# Mutations in a minibinder against an Acidobacteriota DNA alkylation repair protein

A helix-borne tryptophan, in contact with both binder helices and the loop between them, marked the binding site on this DNA alkylation repair protein from an Acidobacteriota bacterium. Nothing was measured experimentally; all structures and binding effects were computational predictions.

Target sequence: MCFNLFDRTPHAWAKVTQWSSSKDEFVKRTAFALLWSLSVHDKRAGNEPFVQGLVLVERADDDERNFVKKAVNMALRAIGKRNRALNTAAVSVARRLAGSRNATARWVGKDALRETVGRSEETIKRPLTLSAMCCPSQTAPPTP

Starting minibinder, 65 residues: MFDDDDDEEELEEEADELMREMIDLLRDQDENGDNTFDPRHQQIGERLFDVMQRLMDIEDRRRRQ

Here is the predicted structure of the unmutated complex.
């Protein structure tokens, strides 16, 4: 009954590490998209590979290419949503980035703090303000 | 249409399929000794990135409302 996908995730983890340092924009953002996907889908993994993923995120914090920095930021946010221990680790990374002298790192960190800190507190409380009873189209701009 | 729950489910299913395709491709390349970044890697990676962005946008809308 076990899913064969999880038996094959070591191939994906190897490529996350290998591709995350690539000079090629498409290769590098694919690494962080894989990290994001593993964060969301690999329910069996312990925390250690994601702690290593946070190391890779911090190494890439100064990449100013628009789609790379978005992929890095999204992977950081996804790791922080897995559990409390990883949330604490992701917040620590995001705070370091938010204090960086590098403008790209500051953006990555500040954006992640807004989502990661708020997400953790709202997970404890029920999100009454997000009720489906309200008309969501009034204030929902499509932009980032 | 603002049925984010249905869109989210469809996007999560697509992400799972894309990840499976990528893992299979990586396994096949490893077995053949092929280390190139294939156009299929690029195509799958681009779509996975797009799905990832859309899922995060849904989540951001929920929090703003």
């Amino acid at each position: 009954m076990c899913f064969n996908l999880f038996d094959r995730t070591p191939h994906a983890w190897a490529k996350v590490t290998q591709w995350s340092s690539s000079k090629d924009e498409f290769v590098k953002r694919t690494a962080f998209a894989l990290l994001w996907s593993l964060s969301v889908h690999d329910k069996r993994a312990g925390n250690e590979p994601f702690v290593q993923g946070l190391v890779l995120v911090e190494r890439a914090d100064d990449d100013e290419r628009n789609f790379v920095k978005k992929a890095v930021n999204m992977a950081l946010r996804a790791i922080g949503k897995r559990n409390r221990a990883l949330n604490t680790a992701a917040v620590s990374v995001a705070r370091r980035l938010a204090g960086s002298r590098n403008a790209t790192a500051r953006w990555v960190g500040k954006d992640a703090l807004r989502e990661t800190v708020g997400r953790s507190e709202e997970t404890i409380k029920r999100p009454l303000t997000l009720s489906a009873m309200c008309c969501p189209s009034q204030t929902a701009p499509p932009t980032p | 249409m603002f049925d984010d729950d249905d869109d989210e489910e469809e996007l999560e299913e697509e992400a799972d399929e894309l990840m499976r395709e990528m893992i299979d491709l990586l396994r096949d390349q490893d077995e053949n000794g092929d280390n190139t970044f294939d156009p299929r890697h690029q195509q799958i990676g681009e779509r996975l990135f797009d799905v990832m962005q859309r899922l995060m946008d849904i989540e951001d809308r929920r929090r703003r409302q």

That tryptophan, target W19, lay against binder L26, F37 and H41. Further along, binder A15, M52 and L55 met target W36, and the acidic end of helix 2 faced target R77 and K81. Every mutation was made in the binder, and each mutant was compared with the working design, the best one so far.

## Q65E

The binder was changed by Q65E, with no net effect on predicted binding. Neither glutamine nor glutamate held a steady target contact at the C-terminus. Elsewhere, binder M19 reached target L5 and binder M22 reached target W19, without evident benefit. Q65 was kept.

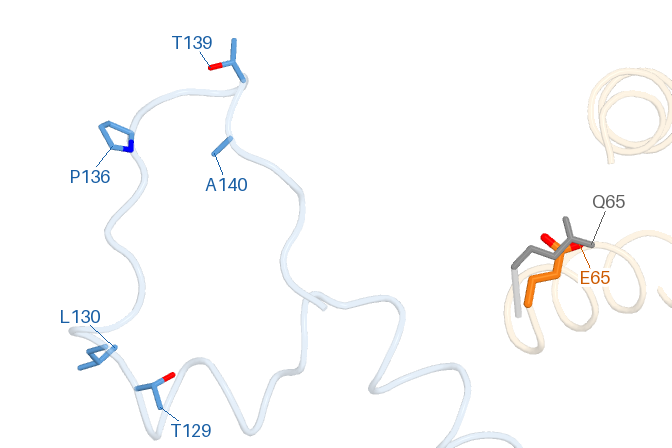
Q65E near target T129, L130, P136, T139 and A140, with the old side chain gray, the new one orange and target residues blue. Each close-up shows one of several predicted models, with close polar atoms joined by dashes; the text counts only contacts that most of the models share.

## Q65T

Computationally, the Q65T mutant bound comparably to the working design. Threonine also made no lasting contact, suggesting that the terminus lay outside the interface. Q65 again stayed.

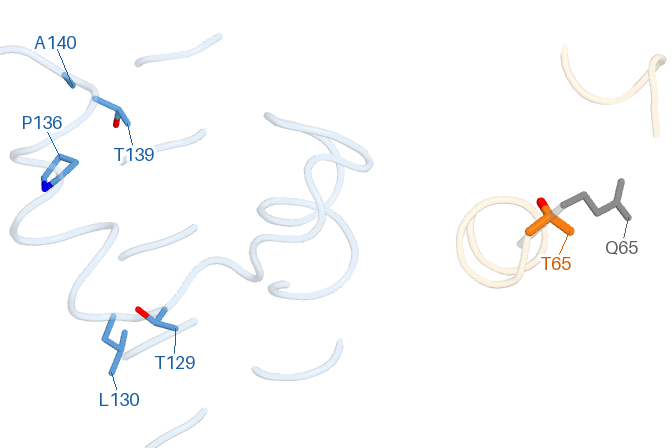
Q65T with target T129, L130, P136, T139 and A140.

## E12D+Q42H

E12D+Q42H was predicted to reduce affinity sharply and was discarded. In helix 1, E12 had grazed target H41, while Q42 in helix 2 had rested on target F26. The mutant could not be placed with confidence, so contacts could not explain the loss. Aspartate's low helix propensity may have contributed, but neither mutation was tested alone.

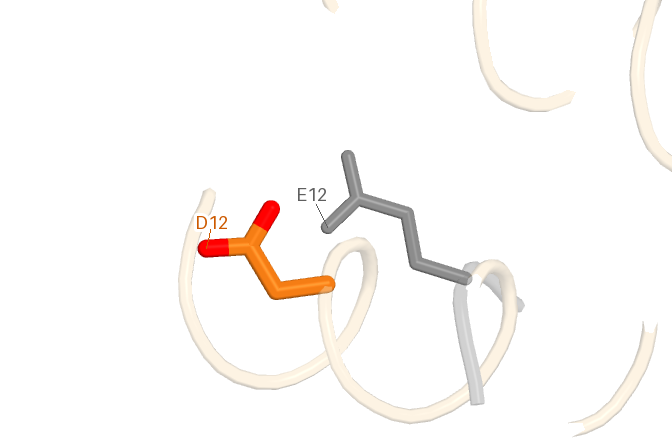
E12D laid onto the earlier design's pose, with no target residue close enough to draw.

## N35D+Q42R

N35D+Q42R improved predicted affinity and became the working design. Loop residue N35 had no steady partner, whereas D35 formed a salt bridge with target K15 and a hydrogen bond to target Q18. R42 still lay on target F26, the pose shifted, and binder M22 gained contact with target W19. The new charge pair was a plausible cause, though it was not isolated.

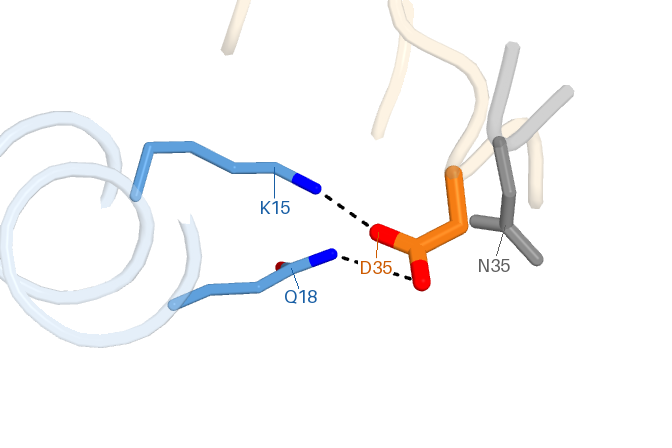
N35D with target K15 and Q18.

## M19V+F49W

With M19V+F49W, predicted affinity decreased, and both were dropped. M19 in helix 1 had spanned target S37, L38 and H41; the shorter valine reached only S37. In helix 2, W49 kept the phenylalanine's contacts with target R29, F67 and A71 and added K70. Lost packing at 19 or excess bulk at 49 could have been responsible.

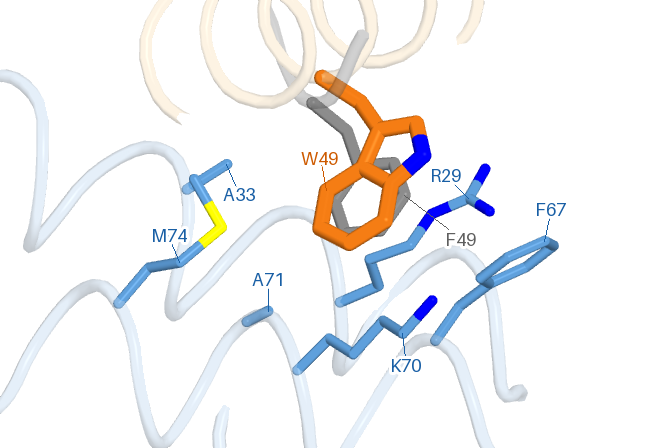
F49W with target R29, A33, F67, K70, A71 and M74.

## E8G+E59L

E8G+E59L greatly destabilized the modelled complex, leaving no reliable pose, and was rejected. E8 had no steady target contact, but E59 in helix 2 had formed salt bridges with target R77 and K81, despite lying near target E115. Leucine could not offer that charge pairing, and glycine may have loosened helix 1. The two effects were not separated.

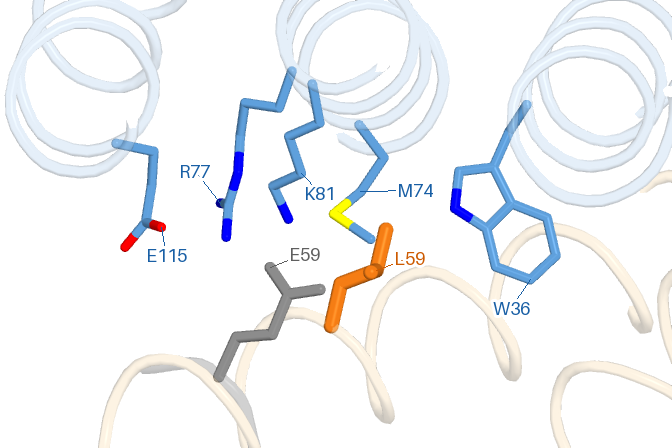
E59L laid onto the earlier design's pose, with target W36, M74, R77, K81 and E115.

## H41F+R42F

Changing the binder by H41F+R42F had no net effect on predicted binding. Early in helix 2, the phenylalanines lay on target W19 and F26 respectively, just as histidine and arginine had. Extra hydrophobicity apparently added little here, and the pair was not adopted.

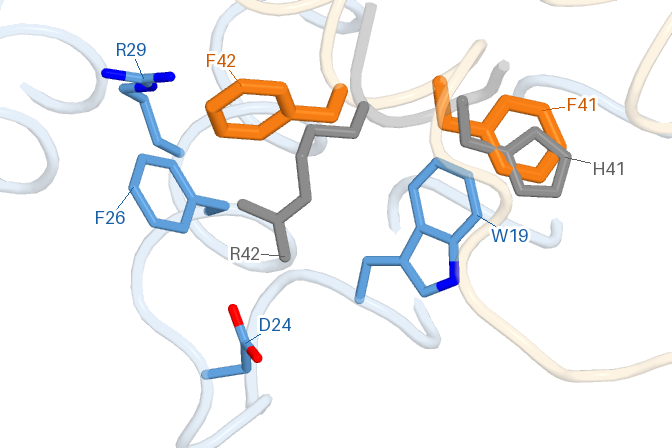
H41F+R42F with target W19, D24, F26 and R29.

## A15S

Computationally, the A15S mutant bound far more favorably than the working design and replaced it. Serine preserved the alanine's contact with target W36 and added a hydrogen bond to target H41. Binder D16 also gained a backbone-mediated hydrogen bond to that histidine, and binder L26 reached target H11. The hydroxyl probably helped by anchoring helix 1 with little added bulk.

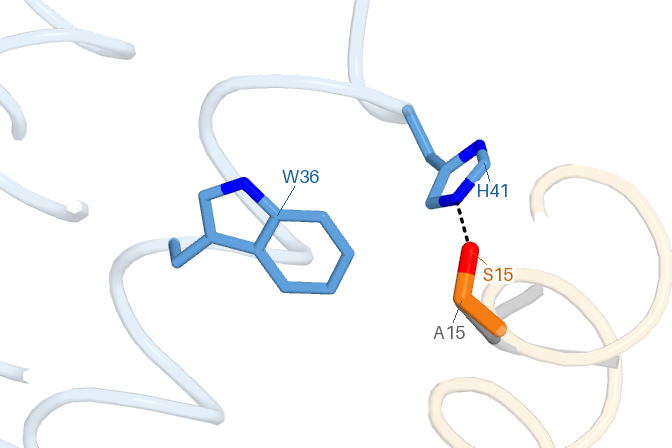
A15S with target W36 and H41.

## E12L+Q53D

E12L+Q53D was predicted to enhance affinity and was carried forward. L12 retained the backbone hydrogen bond that E12 had made to target H41 and now also packed against that residue. In helix 2, Q53 had only brushed target F67 and K70, whereas D53 formed a salt bridge with K70. Either the nonpolar contact or the charge pair could have supplied the gain.

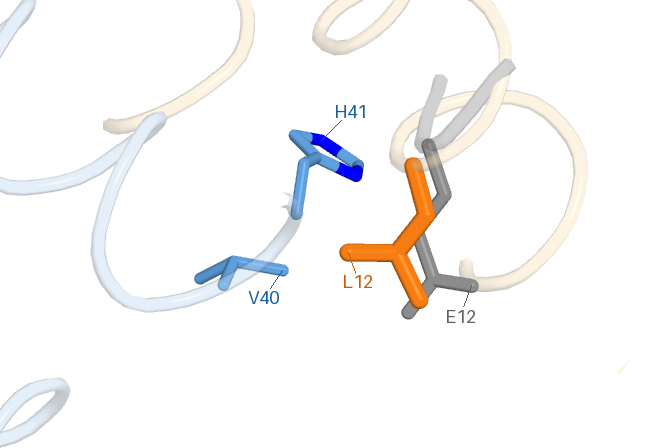
E12L with target V40 and H41.

## Q43R+E46Q

Q43R+E46Q improved predicted affinity and became the working design. Position 43 in helix 2 had no steady partner before or after. E46 had lain on target F26, by now without its initial salt bridge to target R29; Q46 stayed on F26 and hydrogen-bonded to R29. Binder M56 also gained contact with target K70. A neutral amide may have suited the aromatic neighbor, although R43 could have helped indirectly by offsetting the binder's negative charge.

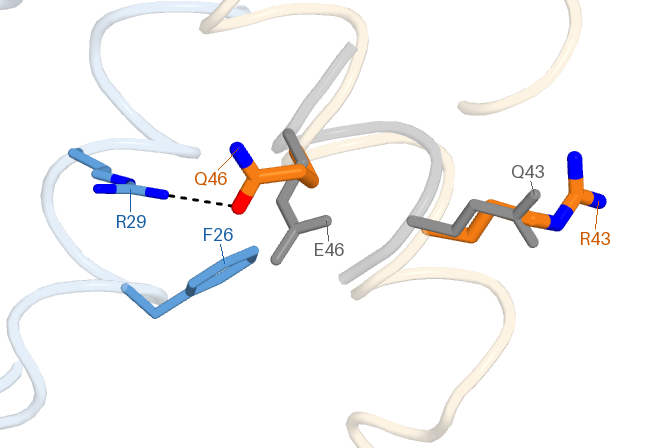
Q43R+E46Q with target F26 and R29.

## Q46E+M56Q

As a result of Q46E+M56Q, predicted affinity fell, and the working design stood. E46 remained on target F26 and turned the hydrogen bond with R29 into a salt bridge. In helix 2, M56 had packed against target K70, M74 and R77; glutamine kept only the M74 packing and hydrogen-bonded to R77.

Binder F49 picked up target K70, but binder F37 lost target F26, and binder R63 moved away from both target R77 and its salt-bridge partner D111. The new polar contacts apparently did not offset the losses, which could not be assigned to one mutation.

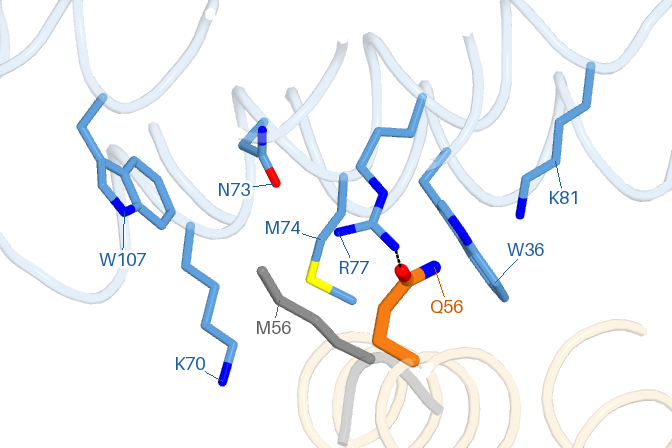
M56Q with target W36, K70, N73, M74, R77, K81 and W107.

## M56W

M56W left the predicted stability of the complex about unchanged and was not kept. Tryptophan retained the methionine's partners and extended to target N73 and W107. Meanwhile, binder L12 moved from packing on target H41 to W36, and binder L48 and F49 lost target S37 and A71, respectively. The larger ring seemed to trade contacts elsewhere for its own.

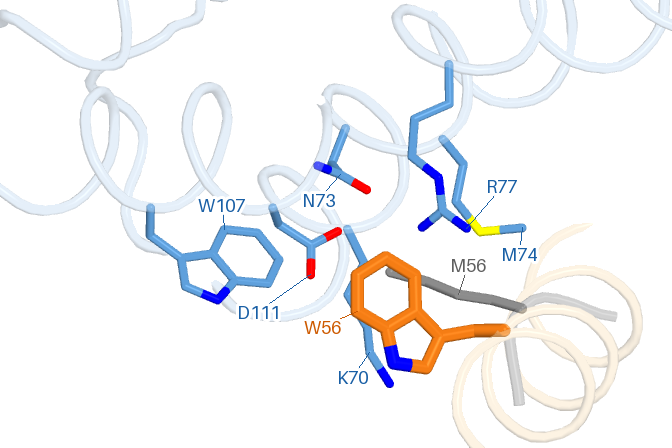
M56W with target K70, N73, M74, R77, W107 and D111.

## F37L+M56W

The binder was changed by F37L+M56W, which impaired predicted binding. Loop residue F37 had contacted target W19, F26 and V27, but leucine reached only W19, and W56 touched only target K70 and M74. Binder M22 and H41 lost target W19, and binder D60 lost its salt bridge to target R77. Because M56W alone was neutral, F37L was the likely cause, at least in this combination. Both were discarded.

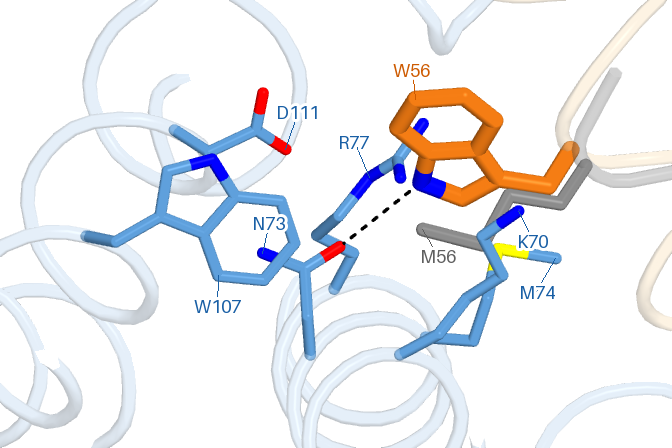
M56W, in the double mutant, with target K70, N73, M74, R77, W107 and D111.

## R42M+E59D

Computationally, R42M+E59D bound much like the working design, which was retained. Methionine took over the contact with target F26. D59 kept the salt bridges to target R77 and K81, still near E115, but no longer packed on M74. Binder M56 and R63 lost packing on target R77 and R114, respectively. Charge therefore seemed more important than length at 59.

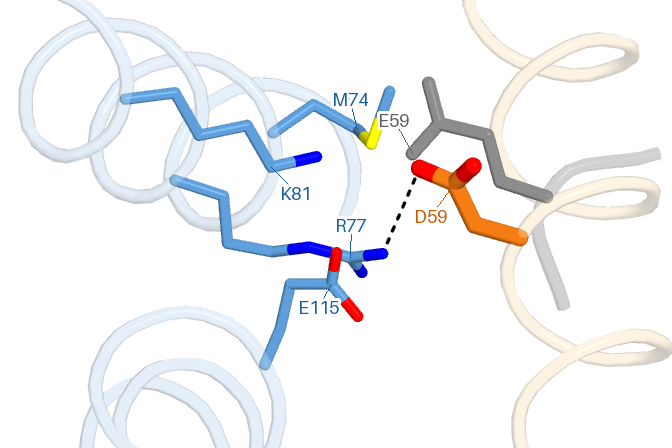
E59D with target M74, R77, K81 and E115.

## I23L

I23L was predicted to preserve affinity and was not adopted. The helix 1 side chain exchanged target T9 for A12, and binder L12 stopped packing on target H41. Either aliphatic isomer appeared adequate here.

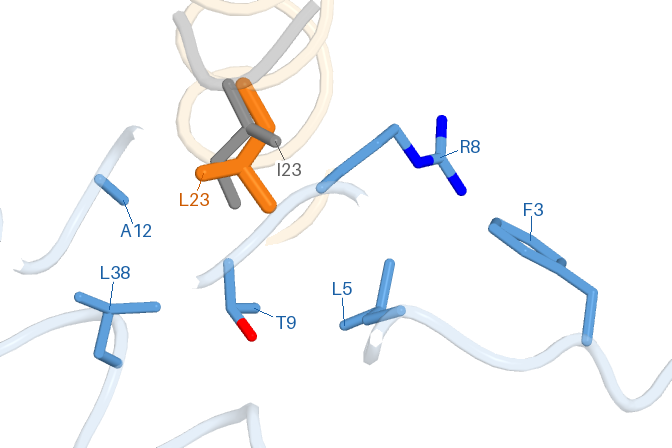
I23L with target F3, L5, R8, T9, A12 and L38.

## R27L

R27L left predicted affinity essentially as it was, so R27 stayed. Late in helix 1, leucine kept the arginine's contact with target H11 and added R8. The positive charge seemed dispensable, and the extra packing brought no clear gain.

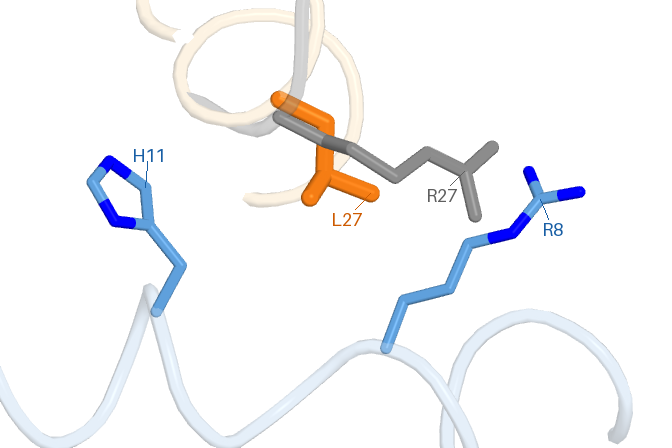
R27L with target R8 and H11.

## F37I+D60Q

With F37I+D60Q, predicted affinity dropped steeply, and the mutant was rejected. Isoleucine held none of the loop's contacts with target W19, F26 and V27. D60 had formed a salt bridge with target R77 while lying near D111, whereas Q60 merely grazed D111. Binder M22 and H41 again lost target W19, and binder L12 lost its packing on target H41. As with F37L, removing the ring probably unsettled the packing around W19, though the missing salt bridge may have added to the loss.

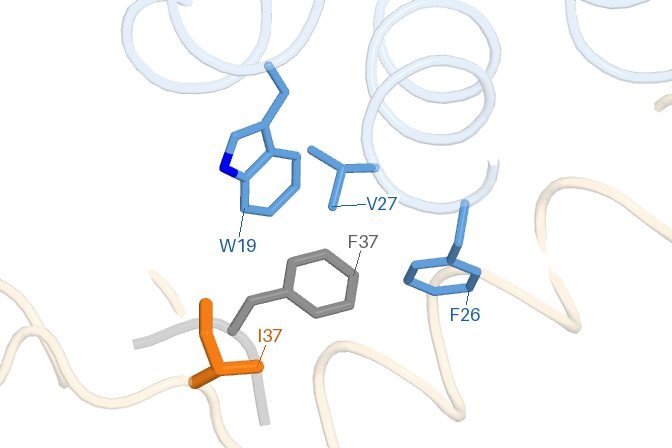
F37I with target W19, F26 and V27.

## The final design

The best design carried E12L+A15S+N35D+Q42R+Q43R+E46Q+Q53D. It had a confidently modelled interface and was predicted to bind far better than the starting minibinder.

Final sequence: MFDDDDDEEELLEESDELMREMIDLLRDQDENGDDTFDPRHRRIGQRLFDVMDRLMDIEDRRRRQ

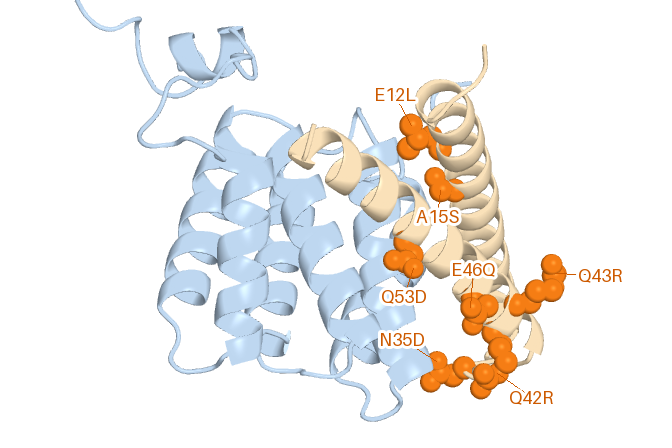
The whole final complex, with the target pale blue, the binder pale orange and side chains that differ from the start as orange spheres.

## What the target favored

The predictions favored an aromatic ring at binder position 37 against target W19, F26 and V27, and a small hydrogen-bonding residue at 15 beside target W36 and H41. A15S was the only gain traced to a single mutation. Nonpolar binder residues M19, M22, L26, L48, F49, M52, L55 and M56 covered the helical face between and around these sites, although several were never varied.

At the edges, the favored designs placed acids at binder 35, 53, 59 and 60, opposite target K15, K70, R77 and K81. They also had leucine at 12 against target H41 and glutamine at 46 between target F26 and R29, all evidence that came from paired mutations. Binder positions 23, 27, 41, 42 and 65 tolerated some substitution, and tryptophan at 56 offered no advantage.

The predictions argued most consistently against aliphatic replacements for F37. With less certainty, they disfavored removing the acids at 59 or 60, shortening M19, enlarging F49, making M56 polar, placing glycine or aspartate at 8 or 12, respectively, and histidine at 42.